# Reshaping a minibinder for protein-disulfide isomerase

Our target is protein-disulfide isomerase from Robiginitomaculum sp.

Target sequence: MLSTGKRDIFMRKIFMVTLASVMFSGCAHAQDGHANKSTGAKPHVQTNATYKLYDADANAMVDIDKAMARARVRGTKVMIVMGANWCHDSRSFAARLDKPKFQTLIADNYELVYVSAGTDPGQKDQNRDVSKRFGVDAIVGTPTVFIAAADGTVLNADSAGYWRNAESIPVDMSYAYLDMYAKNKVPTPNE

Starting binder: MEEEKIEVPKPYVYRLLAKVQDLYDKYKKKENKEEAYKEMIKELREEAKKYRKKSKESDKKVIIRIKPLEDGGLKVEVEEVEEE

Predicted structure:
Amino acid sequence: MLSTGKRDIFMRKIFMVTLASVMFSGCAHAQDGHANKSTGAKPHVQTNATYKLYDADANAMVDIDKAMARARVRGTKVMIVMGANWCHDSRSFAARLDKPKFQTLIADNYELVYVSAGTDPGQKDQNRDVSKRFGVDAIVGTPTVFIAAADGTVLNADSAGYWRNAESIPVDMSYAYLDMYAKNKVPTPNE
Amino acid sequence: MEEEKIEVPKPYVYRLLAKVQDLYDKYKKKENKEEAYKEMIKELREEAKKYRKKSKESDKKVIIRIKPLEDGGLKVEVEEVEEE
């Protein structure tokens, strides 16, 4: 500790993000067993039963068009979470959004849409037209989180893929990220 | 390999963190980890320099701390710095 005073207090806001060698295919453990309902309890799927999961049968473009329409009326932004039920980071991100303080932030500032990136373990190529619409030809991992203004301007293309490691990202950093976009504190990618 | 600290304006922190993840994907495939780490840090410092040129004087700063782990991973921390 270099200083026992004011500087230490201001520097204690540490958001830890560990990019462990675990950039695992985040998908292979208990998720495969859950795809078959006849198997016994799966470690993580029951904990996610209350969260909005990624519906491969949904018409993603229609859902997004409706969200954009709501955003224009309410003056909110659109948040598109492209993820997969097989992916623990996708489930962890969704569970995080269900926490009370996130629900308040989202309700006030975002039209939230979950989009399936695929149903098979490791699949991330379903609904590729969605990622193209938001400025990313093919996502590199799940979840990928897009934020757009009501006029369709994509605000976070440069960092949308950051969330592919969502489980290792601190909750407070996740909140700060969404809060900064909600408050227009982030320059657009061209700036 | 030693811990590296990179100062970045707060509005750009997540762009830089996303770049860390992209560069980590290249880093973990390299046989010479020491050389790969040095190259990664150089690219991140260049990107951070670009953001400092674009930022407003009033923008707060954060420090990204990156440390290689013995298992081949990276530890990445973000610290907010108050200058006033």

Every structure and outcome we discuss is a computer prediction, with nothing measured at the bench.

## Mutant 1

We begin by changing the binder's glutamine 21 to valine and tyrosine 24 to phenylalanine. This mutant ranks far lower than the starting design, which remains our reference. On the binder's first helix, Gln21 hydrogen-bonds to target Tyr162, Arg164 and Asn165, and Tyr24 to the backbone of target Ser21. Neither new side chain can make such bonds, which may explain why no reliable complex emerges.

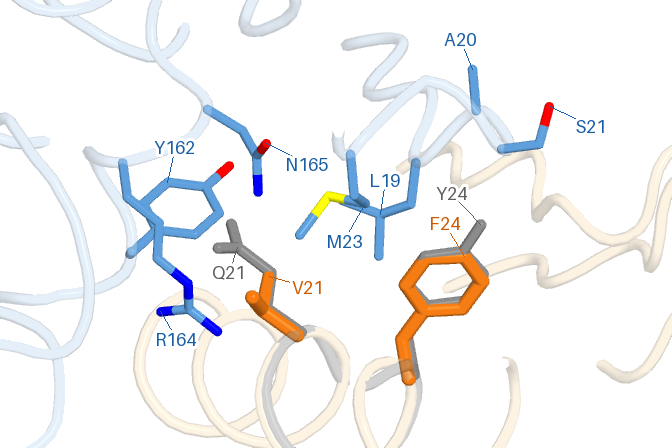
Val21 and Phe24 are overlaid on the reference near target Ser21 and Asn165, with old side chains gray, new ones orange and target residues blue. The close-ups each come from a single predicted structure, whose polar contacts are dashed; the discussion ignores those that don't recur across predictions.

## Mutant 2

Now take leucine 17 to valine and glutamate 83 to isoleucine. Together they are expected to hurt. The smaller valine still rests against target Tyr162, while isoleucine, in the binder's tail, gives up a salt bridge to target Arg7. Either looser packing or the missing charge could be responsible.

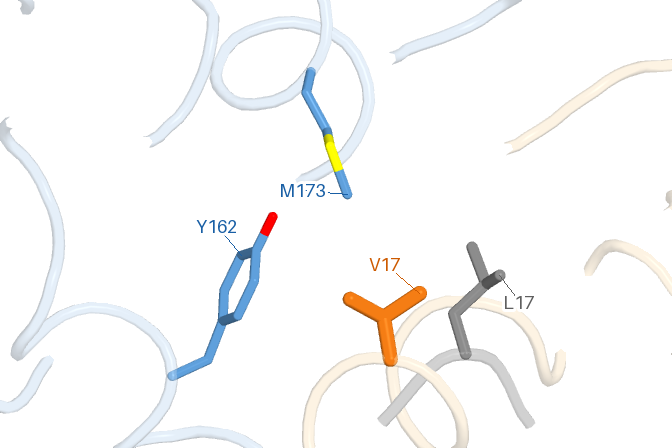
Leucine 17 to valine appears beside target Tyr162 and Met173.

## Mutant 3

With glutamine 21 to asparagine, lysine 54 to arginine and aspartate 71 to glutamine, the design ranks much lower. Asparagine keeps the amide but is a carbon shorter, and only grazes target Tyr162, Arg164 and Asn165, so reach probably matters. The other substitutions may contribute: binder Arg54 now hydrogen-bonds to the backbone of target Glu191, and position 71 loses a faint contact with target Ser21.

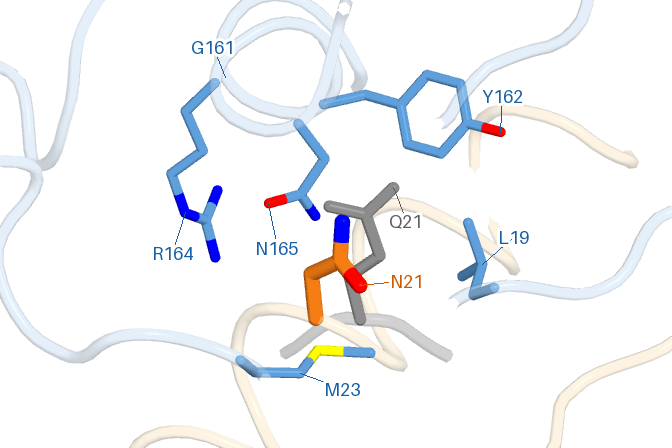
Glutamine 21 to asparagine is shown with target Tyr162, Arg164 and Asn165.

## Mutant 4

Next come proline 11 to arginine, arginine 15 to leucine and glutamate 80 to tryptophan. These are expected to hurt badly, and the binder's placement becomes uncertain. In the reference, binder Pro11 leans on target Pro187, Arg15 pairs with target Asp158, and Glu80 makes a backbone bond with target Lys13. Leucine cannot keep that salt bridge, one plausible cause.

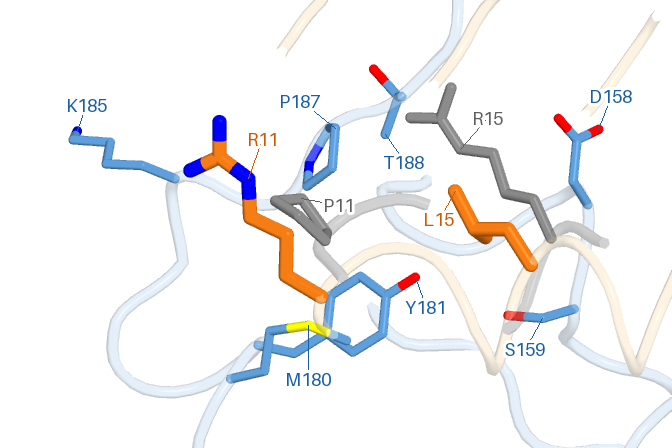
The new Leu15 and Arg11 appear with target Asp158 and Pro187.

## Mutant 5

Here we change alanine 18 to arginine, glutamate 80 to valine and glutamate 82 to aspartate. The result ranks far lower, with no dependable structure to inspect. Binder Ala18 sits against target Ser159, so a long arginine may crowd the interface, though we cannot separate that from the tail substitutions.

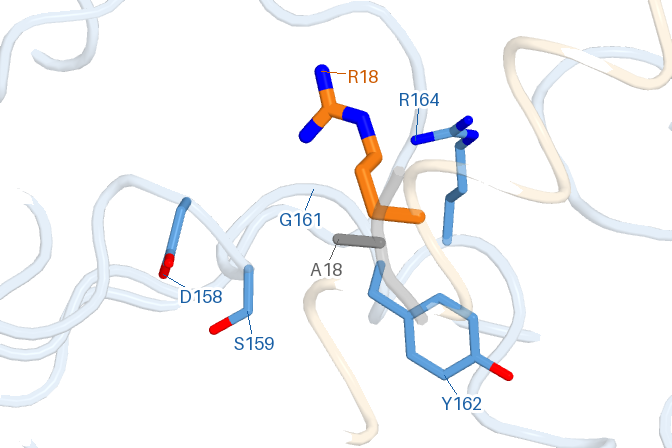
Alanine 18 to arginine is drawn among target Ser159, Tyr162 and Arg164.

## Mutant 6

Consider tyrosine 14 to asparagine, glutamine 21 to tryptophan and valine 76 to histidine. This mutant ranks far below the reference and finds no convincing fit. Binder Tyr14 had nestled against target Tyr162, Met173 and Tyr177, and binder Val76 against target Val17 and Leu19. Polar replacements may suit those greasy surfaces poorly, and tryptophan lacks glutamine's amide.

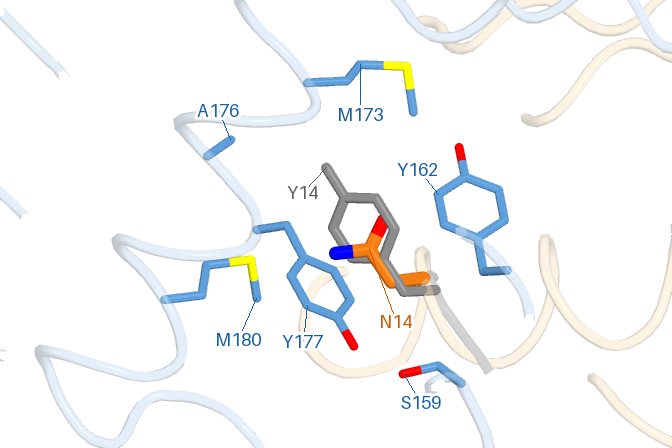
Tyrosine 14 to asparagine is overlaid on the reference near target Tyr162, Met173 and Tyr177.

## Mutant 7

Now try glutamate 7 to leucine, tyrosine 14 to threonine and glutamate 82 to leucine. This ranks higher and becomes the reference. The smaller Thr14 meets target Trp163 and Tyr177, and the binder shifts, moving its Pro11 from target Pro187 to Ala176 and Met180. Binder Leu82 settles against target Met11 and Lys13, adding a backbone bond to the methionine, while binder Leu7 makes no lasting contact. The gain could come from the reseated helix, the tail, or both.

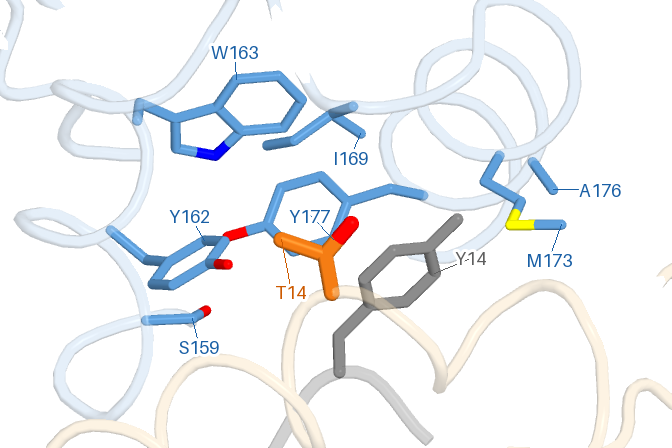
Tyrosine 14 to threonine is shown with target Trp163 and Tyr177.

## Mutant 8

Valine 20 to leucine, glutamine 21 to valine and valine 78 to threonine are expected to hurt greatly. No trustworthy complex is predicted. Binder Val20 and Val78 had touched target Leu19 and Met173, respectively, and Gln21 had hydrogen-bonded to target Asn165. Suspicion again falls on losing the glutamine, although it never changes alone.

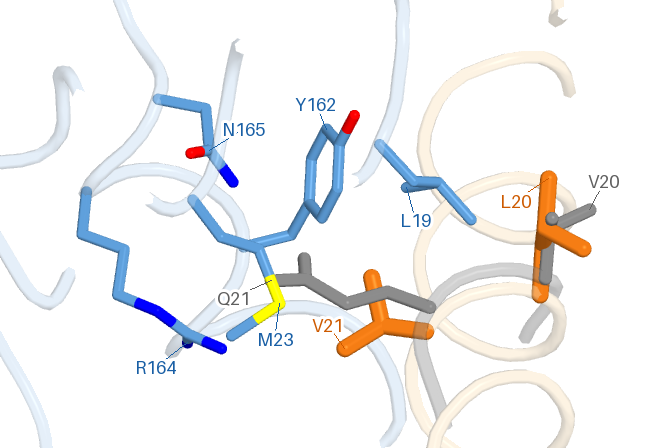
The new Val21 and Leu20 are overlaid on the reference near target Leu19 and Asn165.

## Mutant 9

We turn to arginine 15 to valine, tyrosine 51 to aspartate and glutamate 80 to histidine. The mutant ranks much lower, its position on the target unresolved. Valine removes the salt bridge to target Asp158, and the new aspartate may repel that same residue. Histidine's effect, where glutamate lay near target Asp172, is unclear.

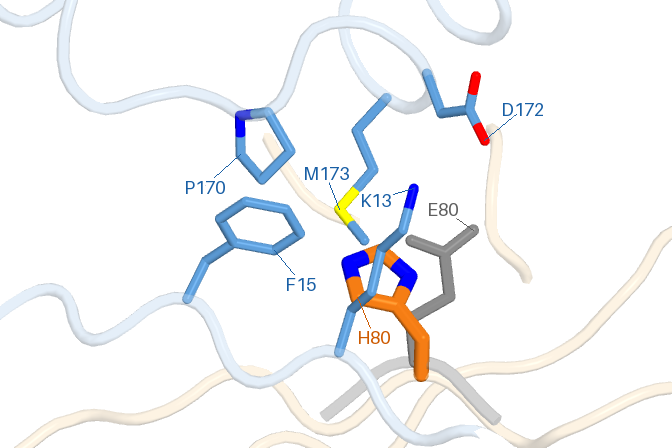
Glutamate 80 to histidine is overlaid on the reference near target Lys13 and Asp172.

## Mutant 10

Lysine 54 to threonine, lysine 67 to glutamate and glutamate 77 to tyrosine are expected to help, and we carry them forward. On the binder's third strand, Tyr77 touches target Ile14 and Met16 as glutamate did, but an aromatic ring probably suits these hydrophobic neighbors better. Thr54, on the binder's second helix, gains contact with target Pro187 and may share the credit. Binder Glu67 has no stable target partner.

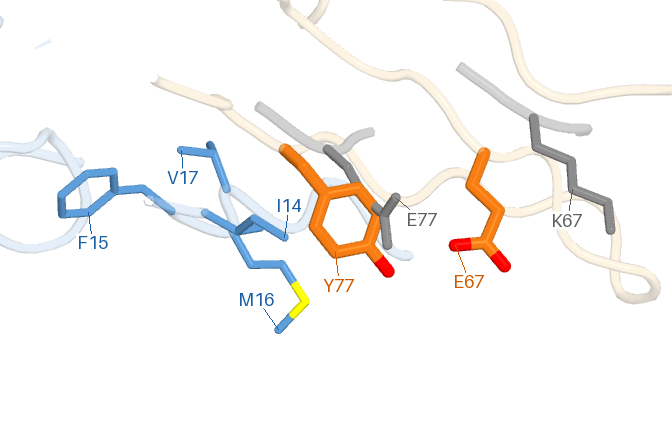
The new Tyr77 and Glu67 are drawn with target Ile14 and Met16.

## Mutant 11

Next are tyrosine 12 to phenylalanine, threonine 14 to tyrosine and leucine 82 to glutamate. The combination ranks far lower. Binder Tyr14 regains its old contacts, but the binder shifts: its Pro11 and Phe12 lie on target Pro187, and its Lys10 leaves target Asp172, Met173 and Ala176. Binder Glu82 merely brushes target Phe10. Notice that a large side chain can look well packed while possibly holding its helix in a poorer position.

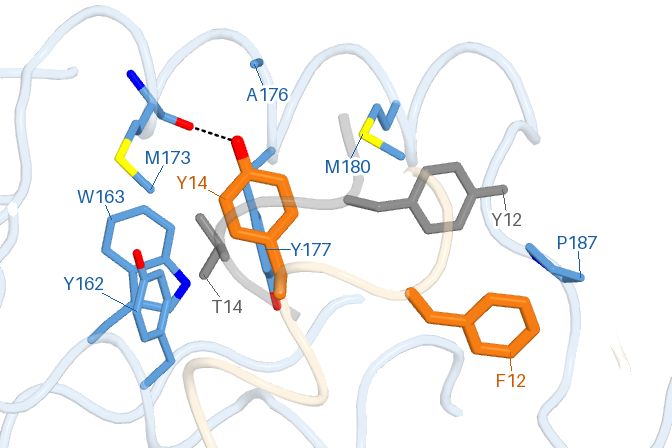
The new Tyr14 and Phe12 appear with target Tyr177, Met180 and Pro187.

## Mutant 12

With lysine 29 to glycine and leucine 82 to lysine, the design ranks higher and takes over as the reference. Binder Lys82 rests on target Phe10 instead of Met11 and Lys13, and binder Arg15 gains a hydrogen bond to the backbone of target Pro187. Gly29, in a binder loop, makes no persistent target contact. These changes do not clearly explain the gain.

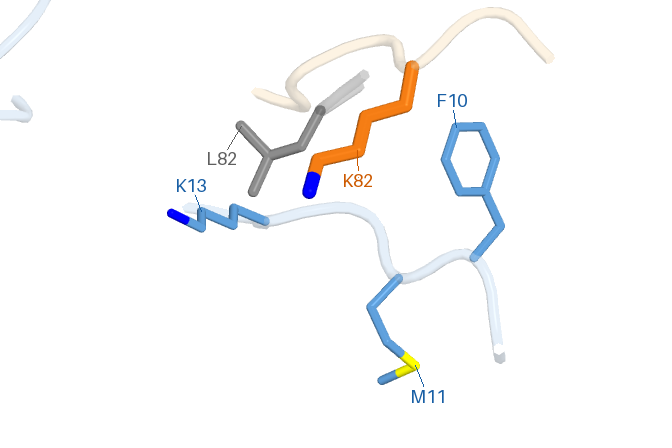
Leucine 82 to lysine is shown beside target Phe10, Met11 and Lys13.

## Mutant 13

Take valine 13 to proline, alanine 18 to serine and lysine 82 to glutamate. They are expected to hurt severely, leaving no credible arrangement. Binder Val13 had touched target Met173, and proline may distort the helix there. Serine adds polarity against target Ser159 and Tyr162, while glutamate reverses the charge beside target Phe10. Any could contribute.

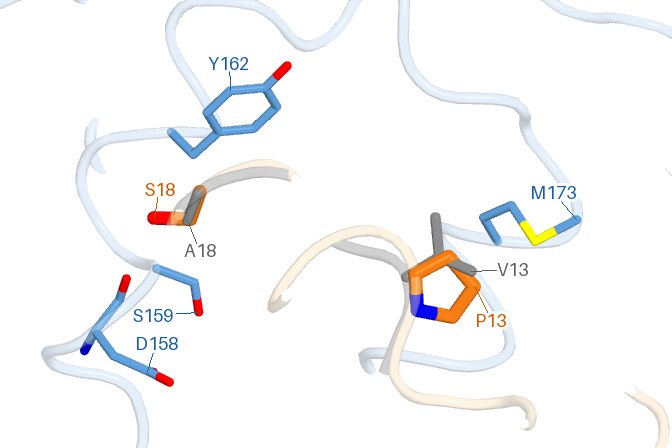
The new Ser18 and Pro13 are overlaid on the reference near target Ser159, Tyr162 and Met173.

## Mutant 14

Threonine 54 to methionine, glutamate 80 to arginine and glutamate 84 to isoleucine leave the ranking essentially unchanged, so the reference stays. Binder Arg80 turns a likely repulsion from target Asp172 into a salt bridge. However, the binder shifts, and its Val76 loses a backbone bond to target Val17, among other losses that may cancel the benefit. Methionine keeps the contact with target Pro187, and isoleucine finds no steady partner.

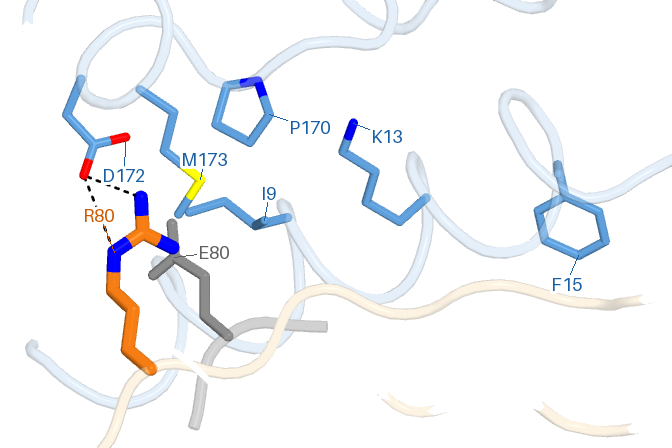
Glutamate 80 to arginine appears with target Asp172 and Met173.

## Mutant 15

Now we change lysine 10 to alanine, lysine 82 to tyrosine and glutamate 84 to lysine. This ranks about level with the reference, which we keep. Binder Ala10 still touches target Met173 but cannot pair with target Asp172, suggesting that salt bridge is dispensable. Binder Tyr82 lies against target Met11 and might compensate, while the new lysine stays unengaged.

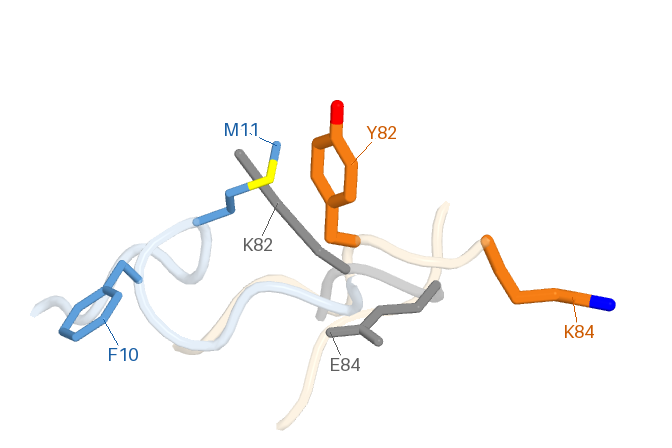
The new Tyr82 and Lys84 are drawn with target Phe10 and Met11.

## What this target wants

Our best design is mutant 12, which ranks far higher than the start. It carries Leu7, Thr14, Gly29, Thr54, Glu67, Tyr77 and Lys82.

Final binder: MEEEKILVPKPYVTRLLAKVQDLYDKYKGKENKEEAYKEMIKELREEAKKYRKTSKESDKKVIIRIEPLEDGGLKVYVEEVKEE

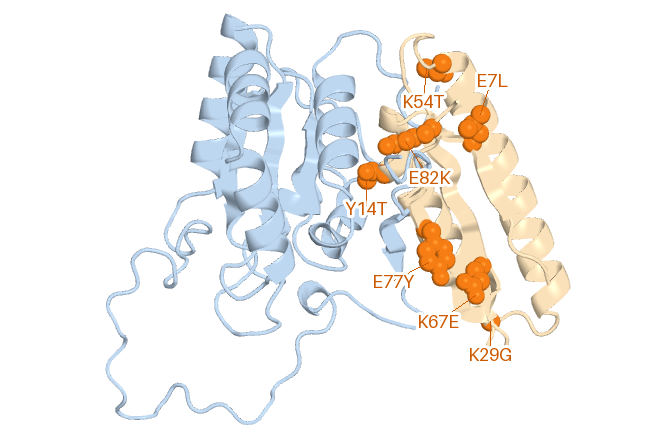
The whole complex shows the target in pale blue and the binder in pale orange, with substituted side chains as orange spheres.

So what do the predictions favor? The binder's first helix and third strand carry the interface. Along the helix, they favor a compact threonine at 14 against target Trp163 and Tyr177, a positive arginine at 15 for target Asp158, leucine at 17 and a small alanine at 18 against target Tyr162, and glutamine's reach at 21.

Along the strand, they favor valines at 76 and 78, whose backbones pair with target Val17 and Phe15, and an aromatic ring at 77 over target Ile14 and Met16. Elsewhere, threonine at 54 meets target Pro187, and position 82 accommodates lysine, leucine or tyrosine. Salt bridges to target Asp172 bring no clear advantage.

The predictions argue against replacing binder Arg15 or Gln21, and against bulk at 14 or 18, proline at 13, polar side chains at 76 or 78, and an acid at 82. Because every mutant combines substitutions, each of these preferences remains an inference.